# Side-chain swaps in a minibinder against a Bruchini ankyrin-repeat protein

The binder covers a mostly helical surface near the C-terminus of an ankyrin-repeat domain-containing protein from Bruchini. This surface is rich in aromatic and aliphatic side chains, with a few polar and charged ones among them.

Target sequence: MATFTPHTEKGRKELKETYFSAVNQGNLHLVTECLRRGQDPNSILDDSAALHIAAEKGDIGLGYILTADERTNVDIRMPSNRRTPLMLATQNERREFVQFLIKRGADSNCSAHNGYTALHIAVKIKCFGIVYDLVNSGANVRLFLTSFFQVFLTKIFS

Starting binder, 65 residues: NEIEEELRRRAIKIEKLYRKILKLDDEKENASPSGKKKINPKIYKTILELIQEWFAYQKLEKKLQ

The predicted pose of the binder on its target:
């Protein structure tokens, strides 16, 4: 079937709406078609890019489709809190998706607005399998220690 | 009192574990890829112990407050 990249604002808006509807439904074929029609995979709707939604759900198929597109920013940030897909996958205990993102080159050292990295989140929720995965991926252990414990230790021992 | 003494013991252990992780992290920075494979499990295990002690400390401290 012939498809056209929209050239009007209305056409681009309709493509974006179709894209996010497909993302939310897990309709991988339709997501692929929207990307082929020029939909920007890094578009934000309601504080989230598609890769954030995939990470939150642990949807590996969607993750694969999105990260196969060279334009996709694996470390794309939510506008409200600067959280990355790796942080969302971690928060929602999607270990397979965490491993997937690491393989796709996700930066485990990105920090959100609150200064937290994915390692901070994994520790806070006591998801020690993800702690292991992040340490092996090169997560900054020193940064984690400093933000969690240095103030505590200074208070106790100084 | 016994709660305050236990808090002190846990704080000392937390500091020792914290410093052990710093030492392991320094060792890792200079290690070969095969050396990093040996060091990472030590870092992970020490992080696990530190977190367990820290949560135990927080829980016990709450009893005083």
């Amino acid at each position: 079937m012939a498809t056209f990249t929209p050239h009007t604002e209305k056409g681009r808006k309709e493509l974006k709406e179709t894209y996010f509807s497909a993302v939310n439904q897990g309709n991988l074929h339709l997501v692929t078609e929207c990307l082929r029609r020029g939909q920007d995979p890094n578009s934000i709707l309601d504080d989230s890019a598609a890769l954030h939604i995939a990470a939150e759900k642990g949807d590996i198929g969607l993750g694969y489709i999105l990260t196969a597109d060279e334009r996709t920013n694996v470390d794309i940030r939510m506008p409200s809190n600067r959280r990355t897909p790796l942080m969302l996958a971690t928060q929602n205990e999607r270990r397979e998706f965490v491993q997937f993102l690491i393989k796709r080159g996700a930066d485990s050292n990105c920090s959100a607005h609150n200064g937290y990295t994915a390692l901070h989140i994994a520790v806070k929720i006591k998801c020690f399998g993800i702690v292991y995965d992040l340490v092996n991926s090169g997560a900054n252990v020193r940064l984690f220690l400093t933000s969690f414990f240095q103030v505590f230790l200074t208070k106790i021992f100084s | 009192n016994e709660i305050e003494e236990e808090l002190r013991r846990r704080a000392i252990k937390i500091e020792k574990l914290y410093r052990k992780i710093l030492k392991l992290d320094d060792e890792k920075e200079n290690a070969s890829p095969s050396g990093k494979k040996k060091i990472n499990p030590k870092i992970y295990k020490t992080i696990l112990e530190l977190i367990q002690e820290w949560f135990a400390y927080q829980k016990l401290e709450k009893k005083l407050q």

All structures and binding outcomes here come from computation, not experiment.

Binder helix 1 runs along the target from Phe157 to Arg142, and helix 2 lies across Tyr132, Phe128, Phe149 and Phe152. Residues numbered above 100 always belong to the target, and the rest to the binder. Each design is made from, and compared with, the best so far, called the parent.

## Design 1: Phe55Ala/Tyr57Val

The Phe55Ala/Tyr57Val variant is predicted to be less able to bind the target. In the parent, these helix 2 rings rest against target Lys126 and Phe152, respectively. Both replacements are much shorter and may leave too little contact surface, but the variant has no reliable placement on the target, so neither swap can be singled out. The starting binder remains the parent.

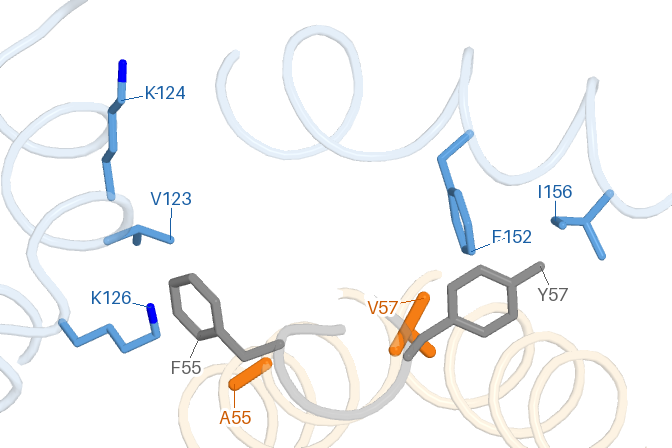
Phe55Ala/Tyr57Val near target Lys126 and Phe152, with old side chains gray, new ones orange and target residues blue. In every panel, a dashed line is a polar contact in that particular model; a bond that most other predictions lack is treated as absent in the text.

## Design 2: Tyr18Leu/Gln58Phe

With Tyr18Leu/Gln58Phe, the binder is expected to bind much less avidly. Tyr18, on helix 1, spans target Leu145, Phe149 and Leu153, whereas Gln58 on helix 2 has no consistent partner. Losing the broad tyrosine ring is a plausible cause, though the modelled complex is too uncertain to show it. Both swaps are dropped.

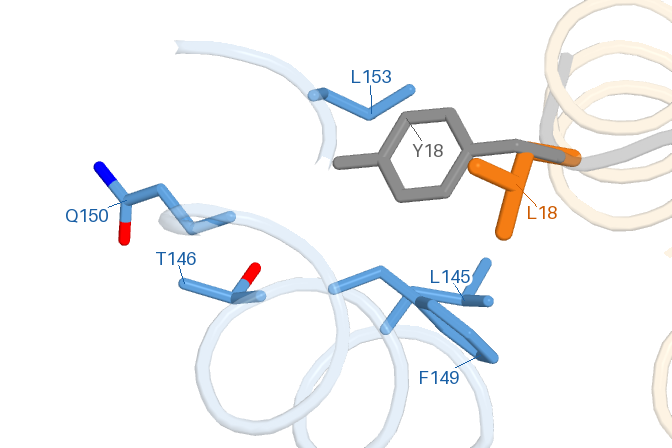
Tyr18Leu beside target Leu145, Phe149 and Leu153.

## Design 3: Asn40Leu/Tyr57Arg

Asn40Leu/Tyr57Arg is predicted to make the binder neither tighter nor looser than the parent. On helix 2, Asn40 only grazes target Val135 and Asn136, while leucine settles against Val135. Arg57 keeps the tyrosine's contact with Phe152, suggesting that a long side chain can serve here without being aromatic. The parent is unchanged.

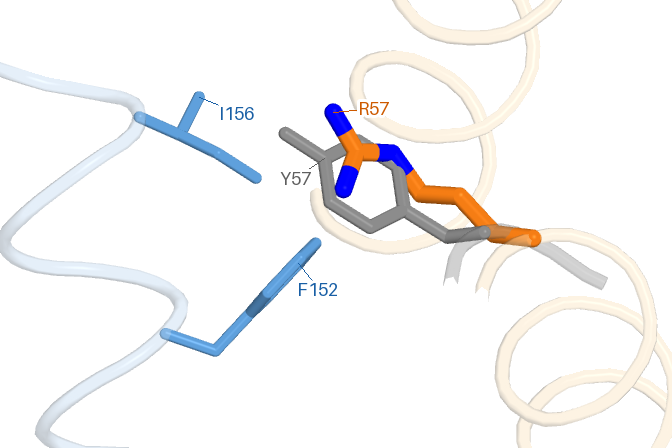
Tyr57Arg near target Phe152 and Ile156.

## Design 4: Leu22Gln/Asp25His

Leu22Gln/Asp25His is predicted to weaken binding. In the parent's helix 1, Leu22 lies against target Leu145 and Arg142 and has a backbone hydrogen bond with that arginine, while Asp25 forms a salt bridge to it. The swaps remove a hydrophobic side chain and a negative charge together. Either could matter, and no dependable pose emerges to separate them. Neither is kept.

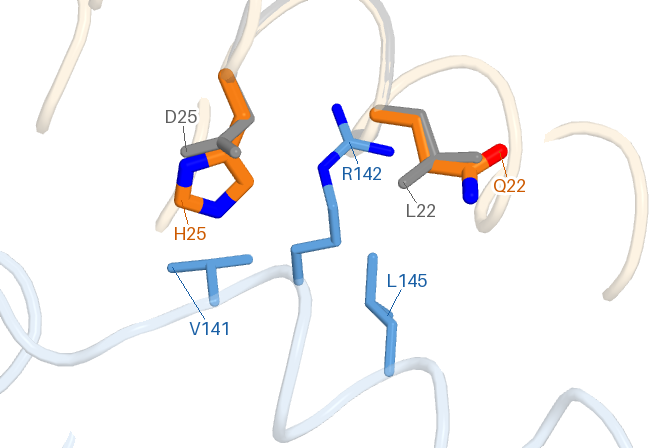
Leu22Gln/Asp25His, laid onto the parent's pose, near target Val141, Arg142 and Leu145.

## Design 5: Ile12Val/Ile21Trp

With Ile12Val/Ile21Trp in place, the binder is predicted to bind worse. The parent's helix 1 isoleucines touch target Phe157 and Leu145, respectively. Valine trims a single carbon, while tryptophan adds a large, rigid ring system that may crowd the Leu145 region. That remains a guess, since the variant cannot be placed with confidence. The parent stands.

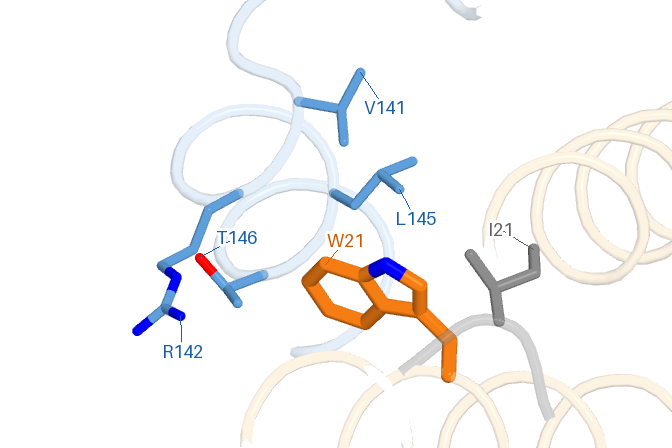
Ile21Trp near target Val141, Arg142 and Leu145.

## Design 6: Asp26Ile/Tyr44Phe

The Asp26Ile/Tyr44Phe variant is expected to bind about as well as the parent. Phe44 on helix 2 preserves the packing against target Val131 and Tyr132, so the hydroxyl seems dispensable.

On helix 1, Ile26 gives up the salt bridge to Arg142 and scarcely reaches it, and Leu22 loses its backbone hydrogen bond. However, Glu29 now pairs with the arginine and Asp25 packs against it, which may compensate. Neither swap is carried forward.

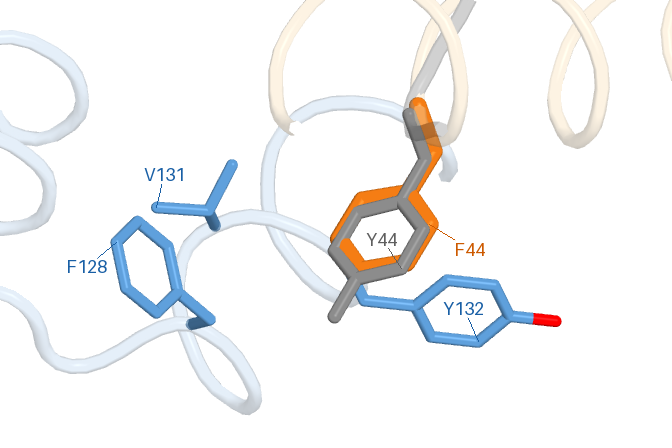
Tyr44Phe beside target Phe128, Val131 and Tyr132.

## Design 7: Ile47His/Leu48Ile

With Ile47His/Leu48Ile, the binder is predicted to bind far less avidly. These helix 2 neighbours meet target Val141 and Phe128 in the parent. Leucine to isoleucine conserves size and hydrophobicity, whereas histidine brings a polar ring to a nonpolar patch. Histidine is thus the likelier culprit, although the model offers no trustworthy complex to check. Both swaps are discarded.

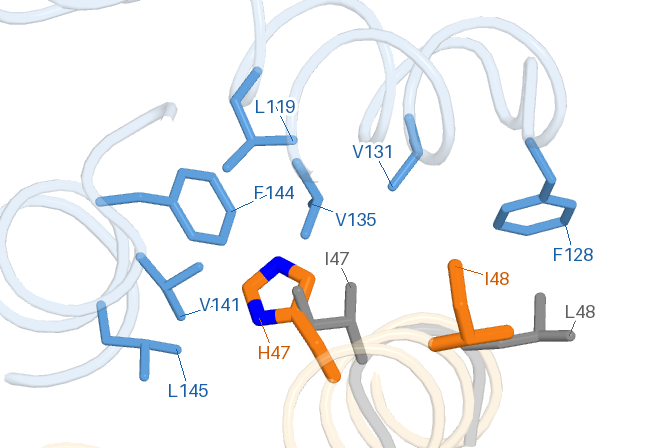
Ile47His/Leu48Ile near target Phe128, Val141 and Phe144.

## Design 8: Leu48Val/Trp54Lys

Leu48Val/Trp54Lys is expected to make the binder tighter. The smaller Val48 still reaches target Phe128. Further along helix 2, Trp54 lies against Phe148 and Phe149, whereas Lys54 contacts Phe149 and Phe152. Lysine's methylene chain can pack on aromatic rings while leaving its charge exposed.

Elsewhere, Ala11 and Tyr57 gain Ile156, Asn40 gains Asn136, and Ile12 loses Phe157. Reduced bulk may let the helices seat differently, though the two swaps cannot be credited separately. This design becomes the parent.

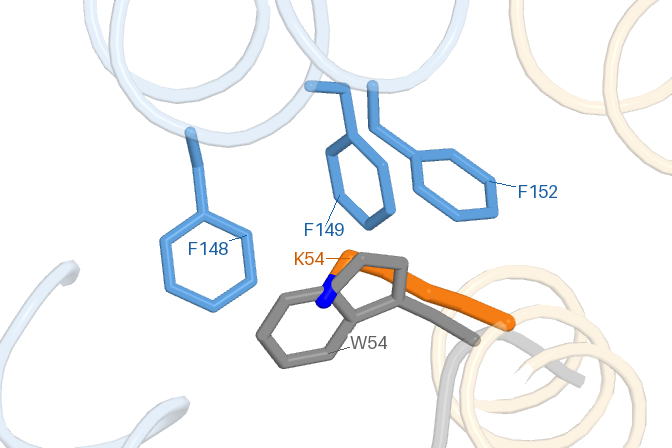
Trp54Lys beside target Phe148, Phe149 and Phe152.

## Design 9: Tyr44Phe/Phe55Ser

Tyr44Phe/Phe55Ser is predicted to strengthen binding. Phe44 retains the tyrosine's contacts with target Phe128, Val131 and Tyr132. In this parent Phe55 only brushes Lys126, a target loop residue, but Ser55 hydrogen bonds to it.

The new bond is an attractive explanation, as Tyr44Phe also appears in the neutral Design 6. That design has a different parent and a different second swap, however, so the comparison is only suggestive. Both swaps go forward.

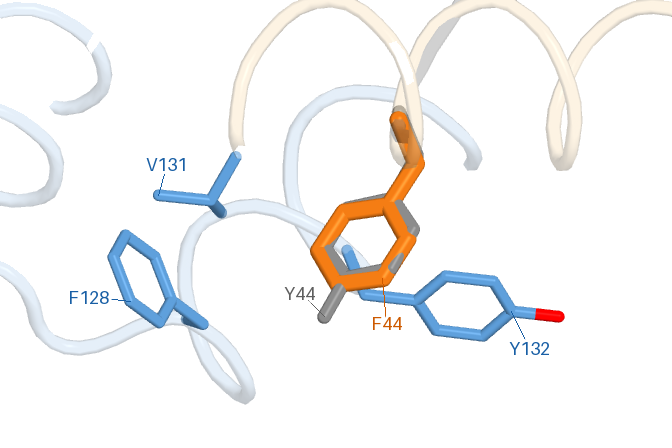
Tyr44Phe against target Phe128, Val131 and Tyr132.

## Design 10: Tyr57Trp/Gln58Ile

With Tyr57Trp/Gln58Ile in place, the binder is expected to bind much as before. Trp57 covers target Phe152 and Ile156 as tyrosine does, and Ile58 takes over the glutamine's contact with Phe152. A larger ring and a more hydrophobic neighbour find no new partners at this end of helix 2. The parent stays as it is.

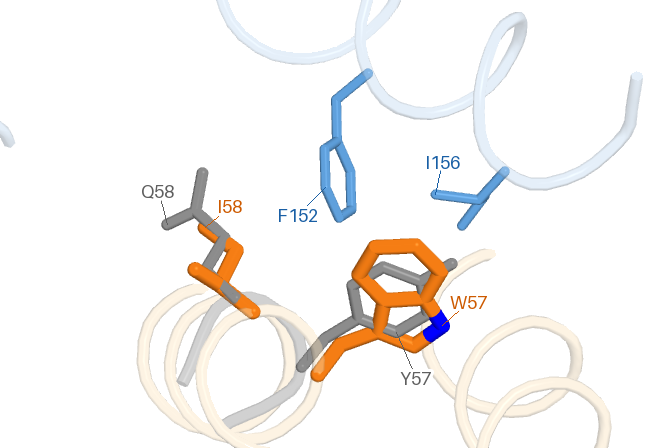
Tyr57Trp/Gln58Ile beside target Phe152 and Ile156.

## Design 11: Tyr18Met/Gln58Phe

The Tyr18Met/Gln58Phe variant is predicted to be less able to bind. Met18 still touches target Leu145, Phe149 and Leu153, but lacks the hydrogen bond that Tyr18 makes to Gln150 in this parent. Phe58 keeps the Phe152 contact.

Other contacts shift: Ile21 and Asp25 gain Val141 and Lys54 gains Phe148, while Ala11 loses Phe157, Ile43 loses Val141 and Tyr57 loses Ile156. Together with Design 2, this suggests that tyrosine suits position 18, but both designs also contain Gln58Phe, which could be responsible. Neither swap is retained.

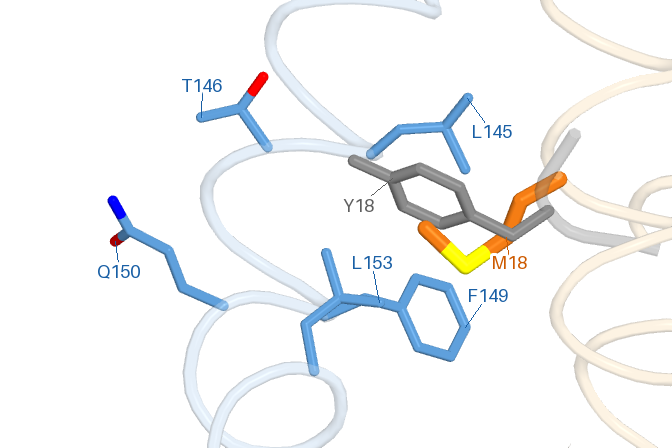
Tyr18Met near target Leu145, Phe149, Gln150 and Leu153.

## Design 12: Pro41Asp/Ile51Thr

With Pro41Asp/Ile51Thr, the binder is predicted to bind more avidly. Early in helix 2, Pro41 has no lasting target contact, and aspartate only skims Tyr132 and Asn136. Thr51 preserves the isoleucine's contacts with Val123, Lys126 and Phe128, using a smaller, partly polar side chain.

Nearby, binder Lys37 gains a hydrogen bond to Tyr132, and the Val141 contact passes from Ile43 to Ile21 and Asp25. The swapped residues' own contacts do little to explain the gain, which may be indirect. This is the new parent.

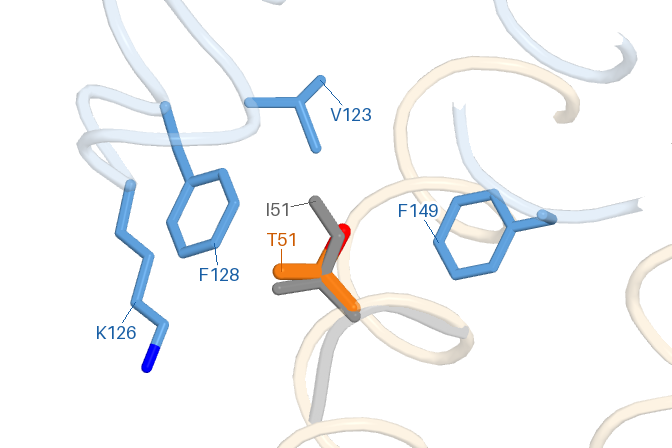
Ile51Thr beside target Val123, Lys126 and Phe128.

## Design 13: Leu22Asp/Lys37Met

Leu22Asp/Lys37Met is expected to make the binder much looser. Asp22 keeps the backbone hydrogen bond with target Arg142 and adds a salt bridge, but surrenders the leucine's packing on Arg142 and Leu145. Met37 loses both the lysine's hydrogen bond to Tyr132 and its contact with Asn136. Val141 also reverts from Ile21 and Asp25 to Ile43. An extra ion pair apparently cannot offset these losses, and the swaps are dropped.

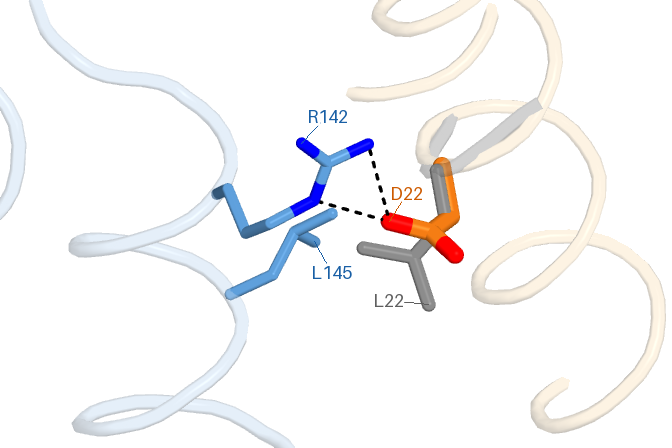
Leu22Asp beside target Arg142 and Leu145.

## Design 14: Leu50Phe/Gln58Leu

Leu50Phe/Gln58Leu is predicted to weaken binding. On helix 2, Phe50 meets target Phe149 as leucine does, so its extra bulk brings no additional partner. Leu58 leaves Phe152 and makes only glancing contact with Lys155. Either that loss or a poorer fit of the ring at position 50 could account for the result. The parent is retained.

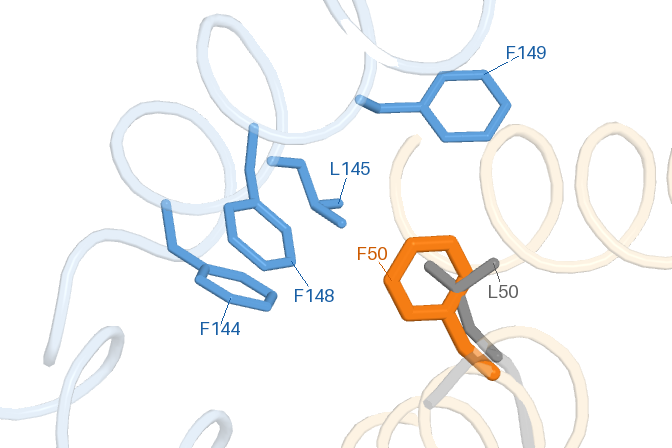
Leu50Phe near target Phe144, Leu145, Phe148 and Phe149.

## Design 15: Asp25Leu/Gln52Leu

With Asp25Leu/Gln52Leu in place, the binder is predicted to bind better. Asp25 touches target Val141 and forms a salt bridge with Arg142. Leu25 packs against both, and Glu29 takes over the ion pairing. On helix 2, Gln52 has no regular partner, but Leu52 reaches Phe128.

Ile43 and Ile47 also gain Val141, while Ile21 loses it and Leu22 loses its packing and backbone bond with Arg142. The likely benefit is more nonpolar coverage with the arginine's charge still matched. Both swaps enter the parent.

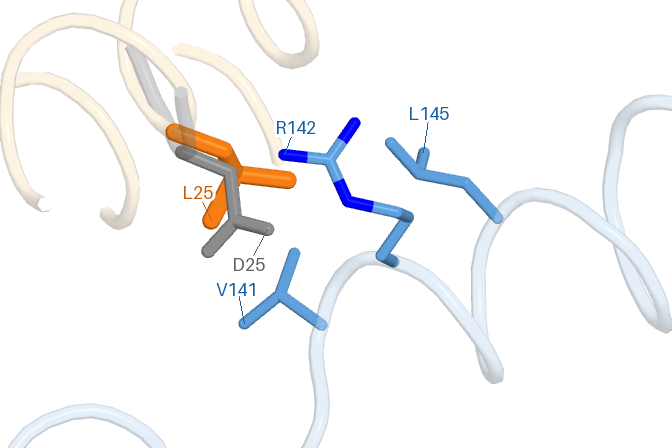
Asp25Leu beside target Val141, Arg142 and Leu145.

## Design 16: Glu15Pro/Ile47Tyr

The Glu15Pro/Ile47Tyr variant is predicted to be far less able to bind. In the parent, Glu15 lies against target Phe157 and Ile47 against Val141. Proline lacks the backbone NH needed within a helix and may distort helix 1, while tyrosine may be too large for position 47. With no credible pose, the two explanations cannot be separated. Both swaps are rejected.

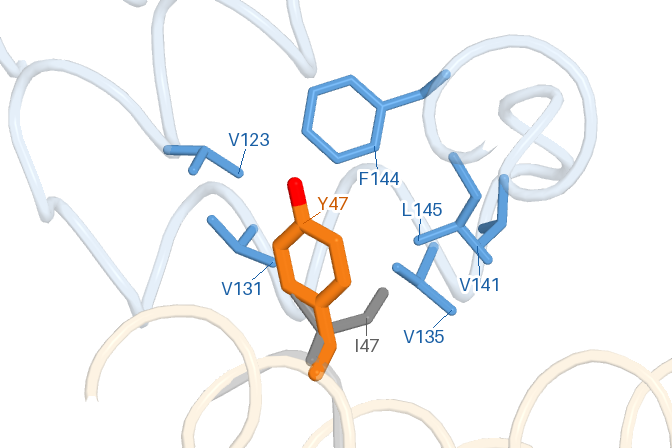
Ile47Tyr near target Val135, Val141, Phe144 and Leu145.

## Design 17: Leu50Met/Ser55Thr

With Leu50Met/Ser55Thr, the binder is expected to bind about as before. Met50 maintains the contact with target Phe149. Thr55 keeps the hydrogen bond to Lys126 and adds some packing against it, while Ile47 shifts from Val141 to Phe144. Both swaps conserve the local chemistry, which fits the neutral result. The parent is unchanged.

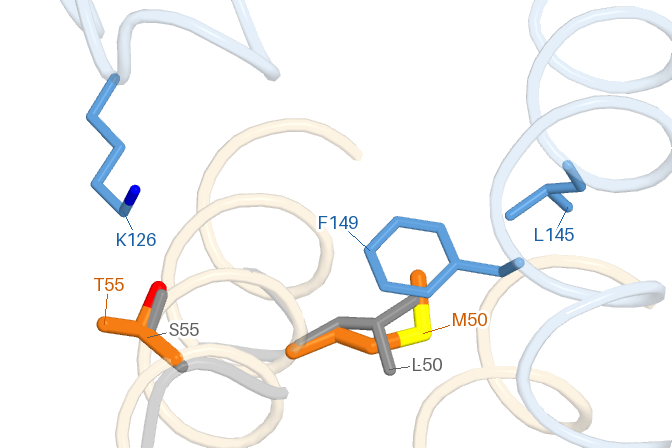
Leu50Met/Ser55Thr near target Lys126, Leu145 and Phe149.

## The best design

Design 15 is the best overall, carrying Asp25Leu/Pro41Asp/Tyr44Phe/Leu48Val/Ile51Thr/Gln52Leu/Trp54Lys/Phe55Ser. It is predicted to bind far better than the starting binder, and its interface is modelled with confidence.

Final sequence: NEIEEELRRRAIKIEKLYRKILKLLDEKENASPSGKKKINDKIFKTIVELTLEKSAYQKLEKKLQ

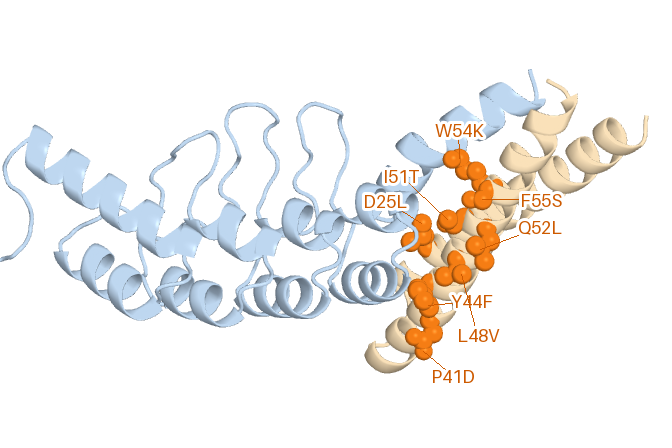
The final complex, with the target pale blue, the binder pale orange and side chains that differ from the start as orange spheres.

## What this target wants from a binder

The predictions favor close hydrophobic packing, mostly from medium-sized side chains, with polar partners alongside. Since every design changes two residues, preferences at single positions are inferences.

On helix 1, they favor Tyr18 across target Leu145, Phe149 and Leu153, with aliphatic residues at 21, 22 and 25 covering Leu145 and Val141. Acidic residues at 26 and 29 pair with Arg142, and Ala11, Ile14 and Glu15 cover the stretch from Phe152 to Phe157.

Along helix 2, they favor an aromatic ring at 44 and compact side chains at 48, 51 and 52 around target Phe128. Isoleucines at 43 and 47 meet Val141, leucine or methionine at 50 meets Phe149, and Lys54 lies against Phe149 and Phe152. Position 57 accepts tyrosine, tryptophan or arginine against Phe152. Hydrogen bonds come from serine or threonine at 55 to Lys126, Lys37 to Tyr132, and Asn40 to Asn136.

The changes to avoid are those found in designs with weaker predicted binding: proline within helix 1, rings at 21, 47 or 50, polar replacements for Leu22, loss of Tyr18 or Lys37, valine at 57, and phenylalanine or leucine at 58.